# Nanobody Design Against a Pseudomonadota Monooxygenase

Target, a monooxygenase from Pseudomonadota: MATVLVRYHLSNIPPRSDVMEIMMLSAQNKFKGLPHLHSKQFCYDEKTGDGLSVYLWDSRANAEAFFTKEFIDNFTEKFGAVPSLEYYDTLLTVDNRVGDIVVEE

Starting nanobody, numbered sequentially along the chain: QVQLQESGGGLVQPGGSLRLSCAASGRTDSIYSMSWFRQAPGKEREFVAVASWSTTSAFYADSVQGRFTVSRDDAKNTVYLQMNSLKPEDTAVYYCAILYNERNGAWERYWGQGTQVTVSS

Computed backbone of the complex, before any changes:
């Protein structure tokens, strides 16, 4: 399991409702049902224009296969800034919506 | 830079149907999405549905899921809202809106003037 953090900034700081619309379409078009992706949290602070996406992937290799140069270039064109990516091994998960502690492999 | 023309509002009985239209003109090459919002008397404007401009993706508010459908006619740069099984609670002014992505990464919202939908016996 791998956690990827994608950080970005929207320079004209669009209101939350505009960003929510972008996120809903992205979720529906790209991420819902995406193989190897366990979850994605879409975060935005409308006070600062800062965005954060938190991905949980089944492996680092599958995460790296998703985050291609083409992905980064398309993201940069769409949002006007190069995102930062951080990769972490995911060792343990607590998910109280399913009610358990999961030791990740 | 872009202009929106809504149409299709009116009076309908509960359980009835209406189809709203929103035609875009002007600079349409940077449209990301077209969406529908509504505002009932004494309430804030609320999201109803959104259609992607470049894909078949759509998203709906929970209150309209399964009753409302967005569709697009690319030849006319027009988005439709098919509203079925209408309820008195759907009574509102319906606004078409565009989310526009400038090439410099800026995101801008444009609104239509609105069309009245009244669901009443």
């Amino acid at each position: 399991m791998a956690t990827v953090l994608v950080r970005y900034h929207l320079s004209n700081i669009p209101p939350r409702s505009d960003v929510m619309e972008i996120m809903m379409l992205s979720a529906q078009n790209k991420f819902k049902g995406l193989p190897h992706l366990h979850s994605k949290q879409f975060c935005y602070d409308e006070k600062t224009g800062d965005g954060l996406s938190v991905y949980l992937w089944d492996s680092r290799a599958n995460a790296e296969a998703f985050f291609t140069k083409e992905f980064i270039d398309n993201f940069t064109e769409k949002f006007g800034a190069v995102p930062s990516l951080e990769y972490y091994d995911t060792l343990l998960t607590v998910d109280n919506r399913v009610g358990d502690i999961v030791v990740e492999e | 830079q872009v202009q929106l023309q809504e149409s299709g509002g009116g009076l309908v009985q509960p359980g009835g149907s209406l189809r709203l239209s929103c035609a875009a003109s002007g600079r349409t090459d940077s449209i990301y999405s077209m969406s529908w919002f509504r505002q009932a008397p004494g309430k804030e404007r609320e999201f109803v549905a959104v259609a992607s401009w470049s894909t078949t993706s759509a998203f709906y508010a929970d209150s309209v899921q399964g009753r409302f459908t967005v569709s697009r006619d690319d030849a006319k740069n027009t988005v439709y809202l098919q509203m079925n099984s209408l309820k008195p609670e759907d009574t509102a002014v319906y606004y078409c809106a565009i989310l526009y992505n400038e090439r410099n990464g800026a995101w801008e919202r444009y609104w239509g003037q609105g069309t009245q939908v009244t669901v009443s016996s």

All structures and binding outcomes here are predictions from computed models, not measurements.

## Design 1

What happens when the nanobody's Ser35, in CDR1, changes to Lys?

Prediction: This is expected to be a much weaker binder. Ser35 hydrogen-bonds to the target's Glu21, while the Lys variant has no reliable binding pose. Lysine complements glutamate's charge but may be too long for this spot. The starting sequence remains the working design.

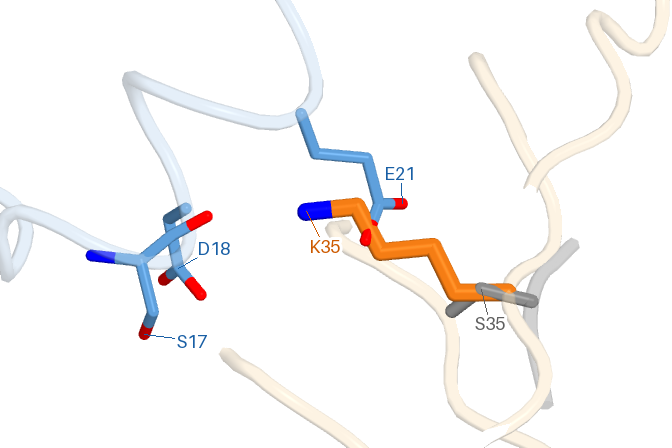
Ser35 to Lys overlaid on the earlier pose near Asp18 and Glu21, with the old side chain gray, the new one orange and target residues blue. Each close-up shows one of several predicted models, with close polar atoms joined by dashes; some don't hold up in repeat predictions, and the text doesn't count them.

## Design 2

How does Trp107 to Gln, in CDR3, affect binding?

Prediction: The predicted effect is strongly negative. Trp107 rests against the target's Pro14, Ile22, Lys78 and Phe79 and hydrogen-bonds with Asn12 and the Lys78 backbone. Glutamine yields no dependable model of the complex, probably because a smaller, polar group cannot cover this largely hydrophobic patch. Trp107 stays.

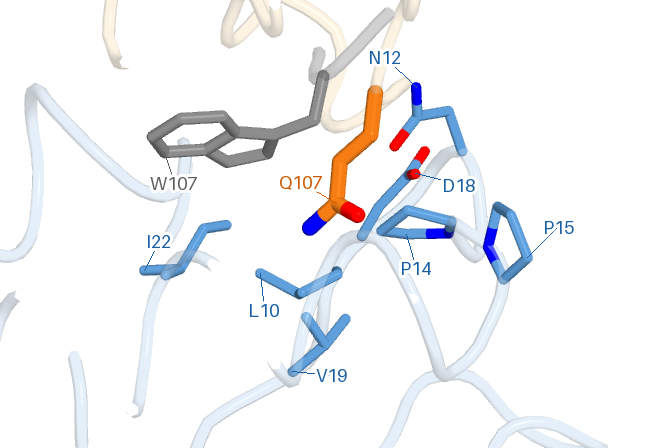
Trp107 to Gln overlaid on the earlier pose near Asn12, Pro14 and Ile22.

## Design 3

What follows from Arg109 to Pro, also in CDR3?

Prediction: A far weaker binder is expected. Arg109 forms salt bridges with the target's Asp18 and Glu21. Proline has no charge to offer them and constrains the backbone, and the variant cannot be placed with confidence. Arg109 stays.

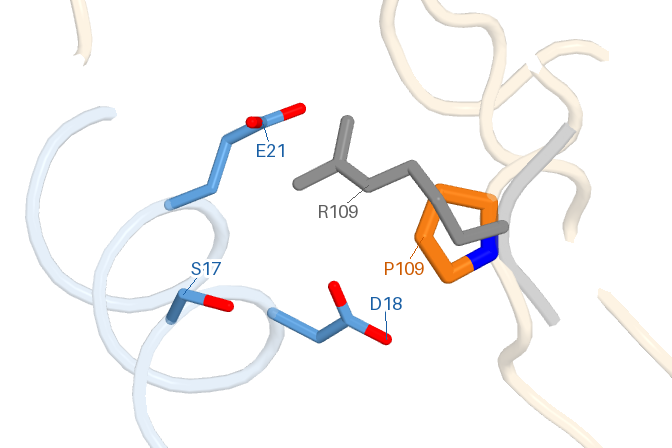
Arg109 to Pro overlaid on the earlier pose near Asp18 and Glu21.

## Design 4

What does Ser57 to Asp do in CDR2?

Prediction: The predicted effect is neutral. Serine's hydrogen bond to the target's Asn29 becomes simple packing, and the nanobody's Ser52 loses contact with Leu25. Neither interaction appears essential, but the replacement is not kept.

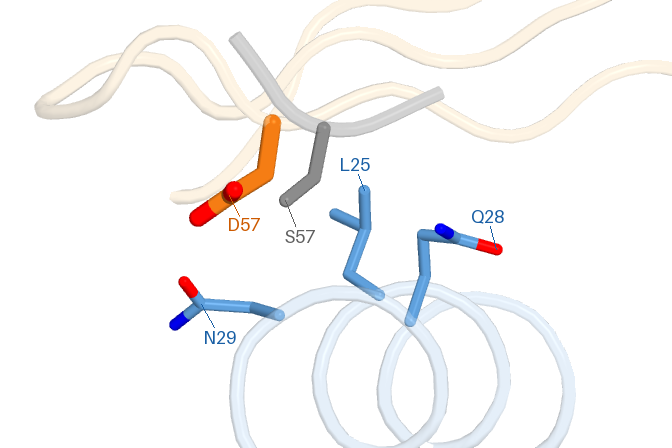
Ser57 to Asp beside Leu25, Gln28 and Asn29.

## Design 5

How does Phe59 to Met, in CDR2, compare?

Prediction: Expected binding is about the same. Methionine keeps phenylalanine's contact with the target's Met24 and also reaches Gln28. A flexible hydrophobic chain seems to serve as well as a ring. The working design keeps Phe59.

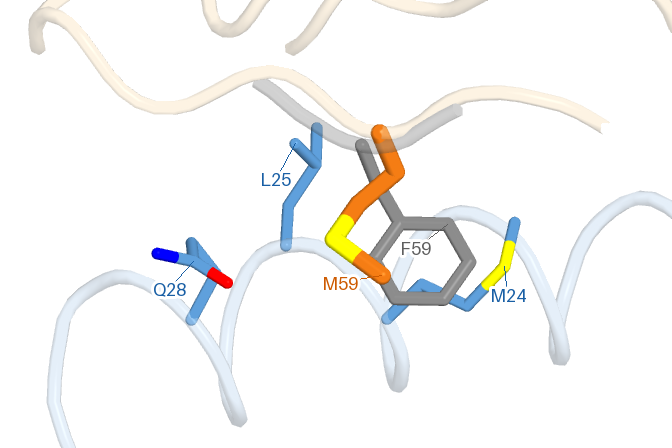
Phe59 to Met beside Met24, Leu25 and Gln28.

## Design 6

What is the effect of Ser33 to Glu in CDR1?

Prediction: This design is expected to be a much weaker binder. Ser33 hydrogen-bonds to the target's Glu21. The replacement gives no credible pose, plausibly because it brings a larger, negative side chain up against another negative charge. Ser33 stays.

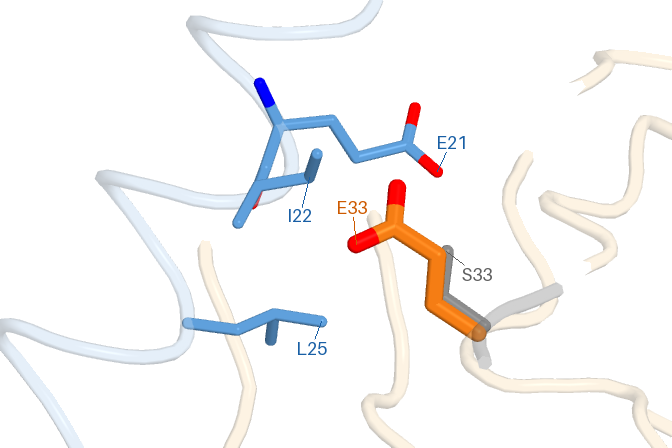
Ser33 to Glu overlaid on the earlier pose near Glu21, Ile22 and Leu25.

## Design 7

What happens with Ala106 to Arg in CDR3?

Prediction: The predicted effect is positive. Both residues lie against the target's Asn12. The longer side chain may offer more surface, though the unchanged contact does not explain the gain. This becomes the working design.

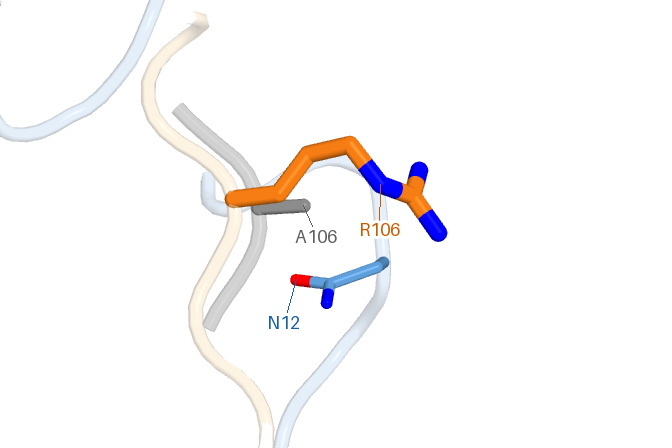
Ala106 to Arg beside Asn12.

## Design 8

How does Ser57 to Thr, in CDR2, fare?

Prediction: Little change in binding is expected. Threonine's hydroxyl preserves the hydrogen bond to the target's Asn29, and the residue now packs against Leu25, Gln28 and Asn29. The nanobody's Thr55 loses contact with Asn29, perhaps offsetting this. Ser57 stays.

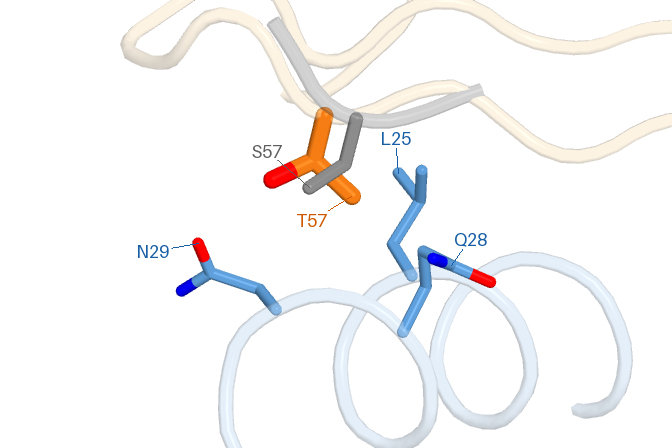
Ser57 to Thr beside Leu25, Gln28 and Asn29.

## Design 9

What about the neighboring replacement, Ala58 to Thr?

Prediction: A stronger binder is expected. Either residue only grazes the target's Leu25 and Gln28, and the nanobody's Asn101 loses its hydrogen bond to the Lys78 backbone, so the contacts do not account for the improvement. Thr58 joins Arg106 in the working design.

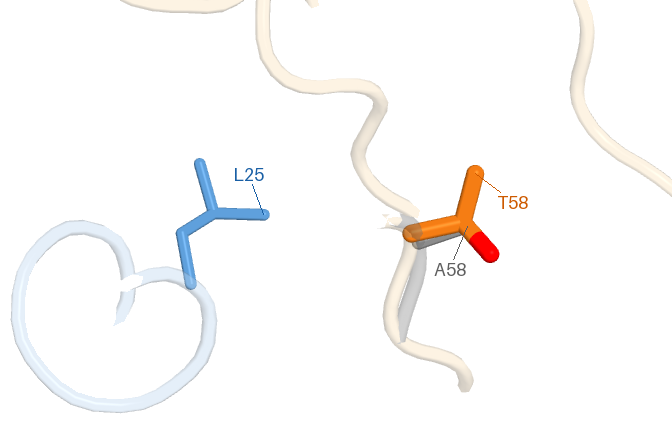
Ala58 to Thr beside Leu25.

## Design 10

What does Arg109 to Trp do in CDR3?

Prediction: The predicted effect is large and negative. Tryptophan cannot reproduce arginine's salt bridges to the target's Asp18 and Glu21, and no trustworthy pose emerges. Together with the proline result, this suggests that the acidic pair needs a positive partner. Arg109 stays.

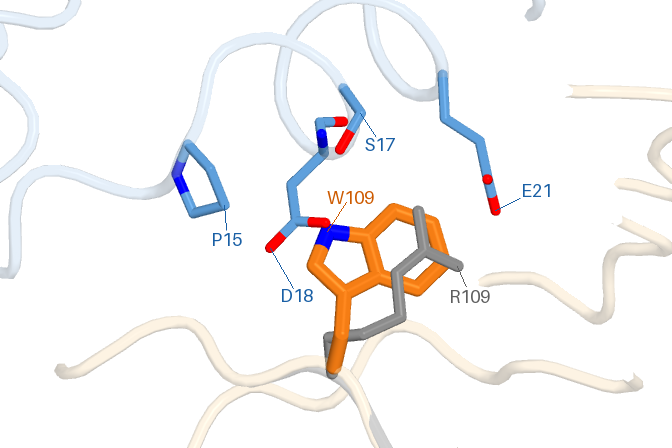
Arg109 to Trp overlaid on the earlier pose near Asp18 and Glu21.

## Design 11

How does Tyr32 to Asn, in CDR1, change binding?

Prediction: It is expected to make a weaker binder. In the working design, Tyr32 packs against the target's Ile22, Leu25 and Lys78 and hydrogen-bonds to Lys78. Asparagine only brushes Ile22 and Lys78, probably being too short and polar to cover this surface.

Elsewhere, the nanobody's Asn101 regains its bond and Trp107 reaches Asp18 and Val19, while Thr55 and Ser57 lose some packing. Tyr32 stays.

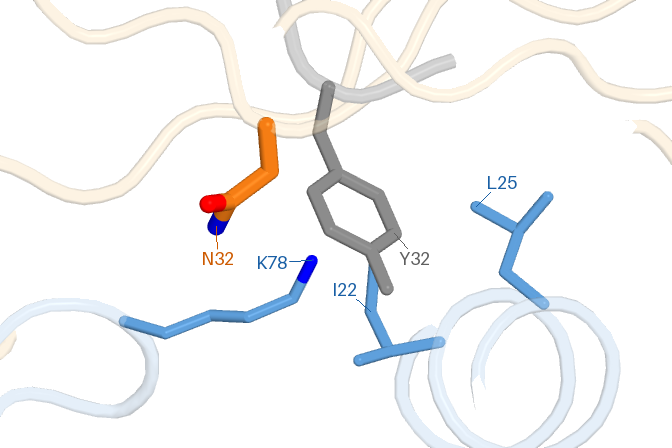
Tyr32 to Asn beside Ile22, Leu25 and Lys78.

## Design 12

What follows from Ser35 to Ile in CDR1?

Prediction: The predicted effect is negative. Isoleucine touches the target's Glu21 but cannot hydrogen-bond to it as serine does, and a new bond from the nanobody's Glu108 to Asn12 does not compensate. Given the lysine result too, this site appears to prefer a small hydrogen-bond donor. Ser35 stays.

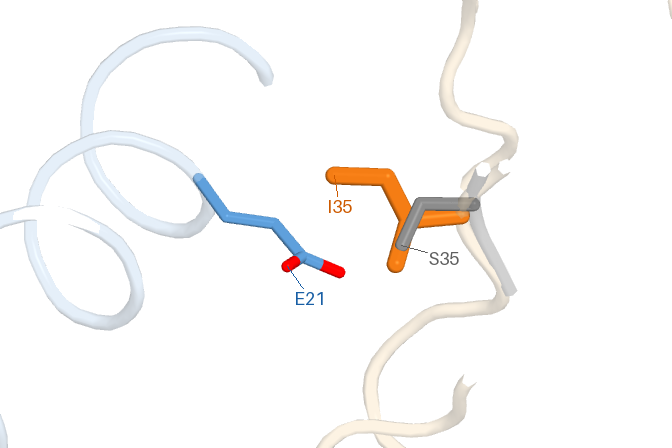
Ser35 to Ile beside Glu21.

## Design 13

What happens when Tyr32 to Val in CDR1 is combined with Asn104 to Gln and Glu108 to Arg in CDR3?

Prediction: The combination is expected to be a weaker binder. Val32 still meets the target's Ile22 and Lys78 but gives up tyrosine's Leu25 contact and hydrogen bond. Position 104 goes from marginal contact to backbone hydrogen bonds with Ser11 and Gly80. Arg108 has no lasting contact, where glutamate grazed Asn12.

Other contacts shift too, so new hydrogen bonds evidently do not guarantee a gain. No single replacement can be blamed, and none is kept.

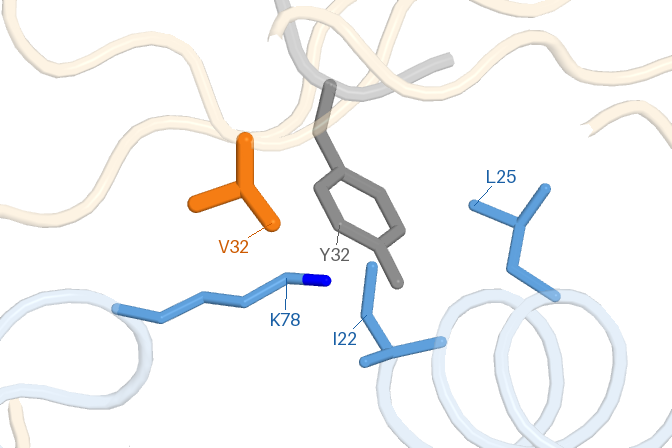
Tyr32 to Val beside Ile22, Leu25 and Lys78.

## Design 14

How do Tyr32 to Arg, Ser57 to Arg and Arg109 to Tyr, one in each CDR, act together?

Prediction: Their predicted effect is strongly negative. The original residues engage the target around Lys78, Asn29 and the Asp18–Glu21 pair, respectively, and the variant has no reliable pose. Losing the Arg109 salt bridges could suffice, judging from designs 3 and 10, but the effects cannot be separated. The working design is unchanged.

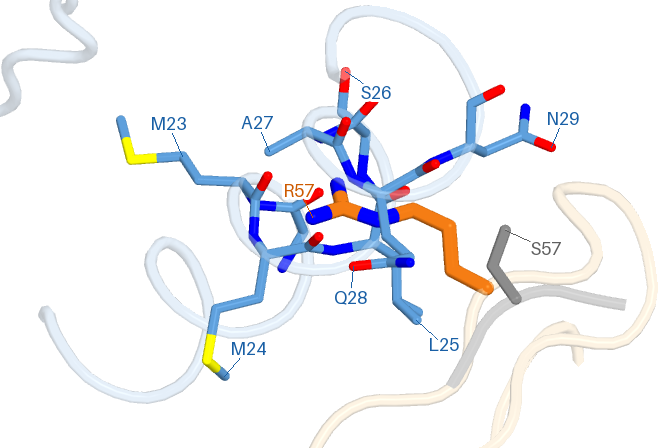
Ser57 to Arg overlaid on the earlier pose near Leu25, Gln28 and Asn29.

## Design 15

What is the effect of Arg106 to His in CDR3?

Prediction: Binding is expected to remain about level. Arginine packs against the target's Asn12, whereas histidine only skims Ser11 and Asn12. Since histidine is mostly neutral, the earlier gain over alanine probably does not depend on charge. Arg106 stays.

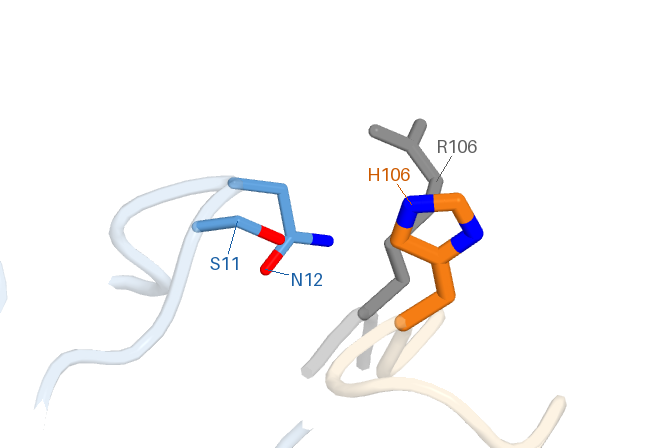
Arg106 to His beside Ser11 and Asn12.

## Design 16

What results from Tyr32 to Met in CDR1 with Asn101 to Leu and Arg106 to Asn in CDR3?

Prediction: This is expected to be a stronger binder. Met32 retains only the Ile22 contact among tyrosine's target partners. Leu101 settles against Lys78, Phe79 and Gly80, where asparagine scarcely reached Lys78. Asn106 keeps the Asn12 contact and adds a hydrogen bond to Ser11.

The nanobody's Trp107 also gains packing with Val19 and a bond to the Phe79 backbone. Ser57 trades Gln28 for Leu25, and Arg109 loses packing with Asp18 but keeps its salt bridges. A closer CDR3 fit may outweigh the losses, though no replacement can be credited alone. All three enter the working design.

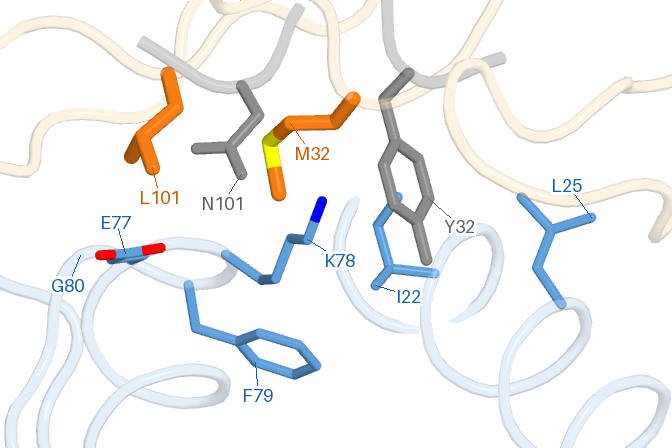
Tyr32 to Met and Asn101 to Leu beside Ile22, Lys78, Phe79 and Gly80.

## Design 17

What does Ser54 to Phe do in CDR2?

Prediction: The predicted effect is essentially nil. Serine hydrogen-bonds to the target's Lys78, which phenylalanine hardly touches, and the nanobody's Ser57 loses its bond to the Asn29 backbone. Both bonds seem dispensable. Ser54 stays.

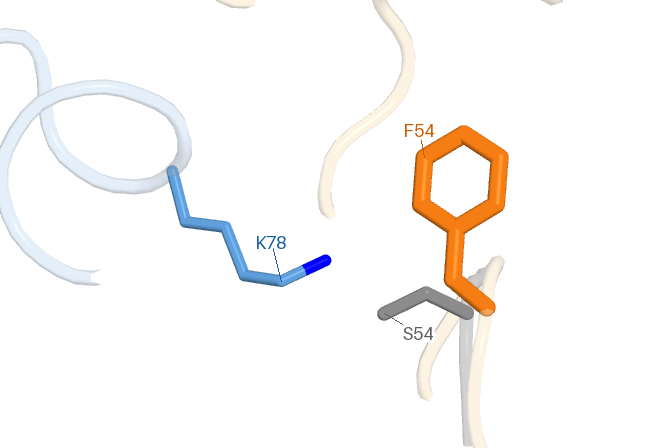
Ser54 to Phe beside Lys78.

## Design 18

How does Ser57 to Met in CDR2 fare alongside Leu101 to Trp and Gly105 to Asp in CDR3?

Prediction: A much weaker binder is expected. Ser57 hydrogen-bonds to the target's Leu25 backbone and Asn29, Leu101 rests on Lys78 through Gly80, and Gly105 lightly touches Ser11, Phe79 and Gly80. The variant has no convincing pose. All three replacements add bulk, so crowding is plausible, but the cause is not isolated. None is kept.

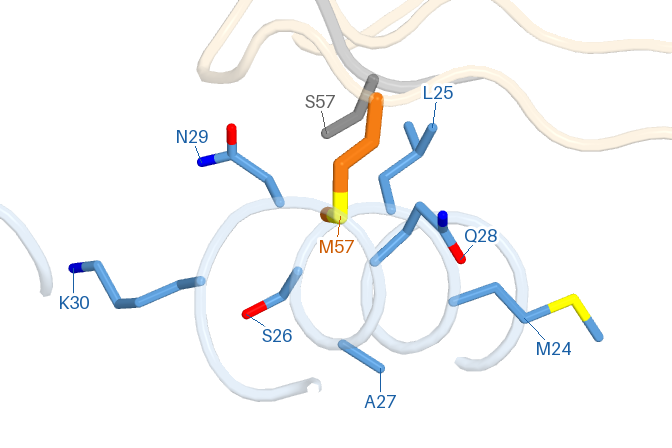
Ser57 to Met overlaid on the earlier pose near Leu25, Gln28 and Asn29.

## The resulting nanobody

Design 16 is the best overall. It is expected to be a far stronger binder than the start, with a confidently modeled interface. Its net replacements are Tyr32 to Met, Ala58 to Thr, Asn101 to Leu and Ala106 to Asn.

Final sequence: QVQLQESGGGLVQPGGSLRLSCAASGRTDSIMSMSWFRQAPGKEREFVAVASWSTTSTFYADSVQGRFTVSRDDAKNTVYLQMNSLKPEDTAVYYCAILYLERNGNWERYWGQGTQVTVSS

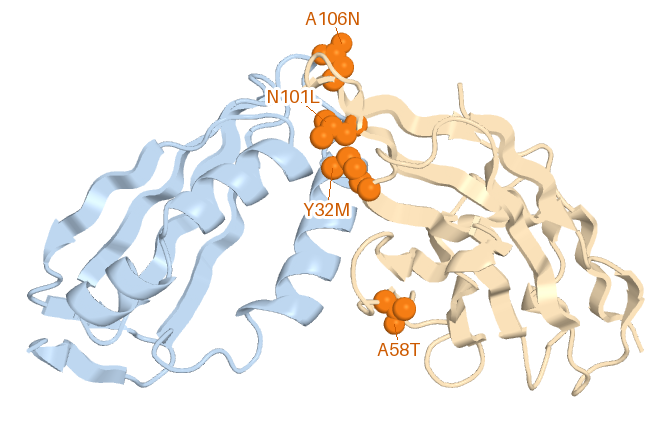
The final complex, with the target pale blue, the nanobody pale orange and side chains that differ from the start as orange spheres.

## What this target wants

At the target's helical Asp18 and Glu21, the predictions favor a positive partner, the nanobody's Arg109, and small hydroxyl donors, Ser33 and Ser35. They disfavor removing that charge, placing an acid at 33 or adding bulk at 35.

For the hydrophobic surface around the target's Pro14, Ile22 and Phe79, they favor the large ring of Trp107 over a polar substitute. The best design flanks it with nonpolar Met32, Leu99 and Leu101, while Asn106 bonds to the target's Ser11. Short, polar asparagine is disfavored at 32.

CDR2, along the target's Met24, Leu25 and Asn29, is predicted to be more tolerant, accepting Phe at 54, Asp or Thr at 57 and Met at 59 without gain. Threonine is favored at 58, and Arg or His over Ala at 106, for reasons the contacts leave open.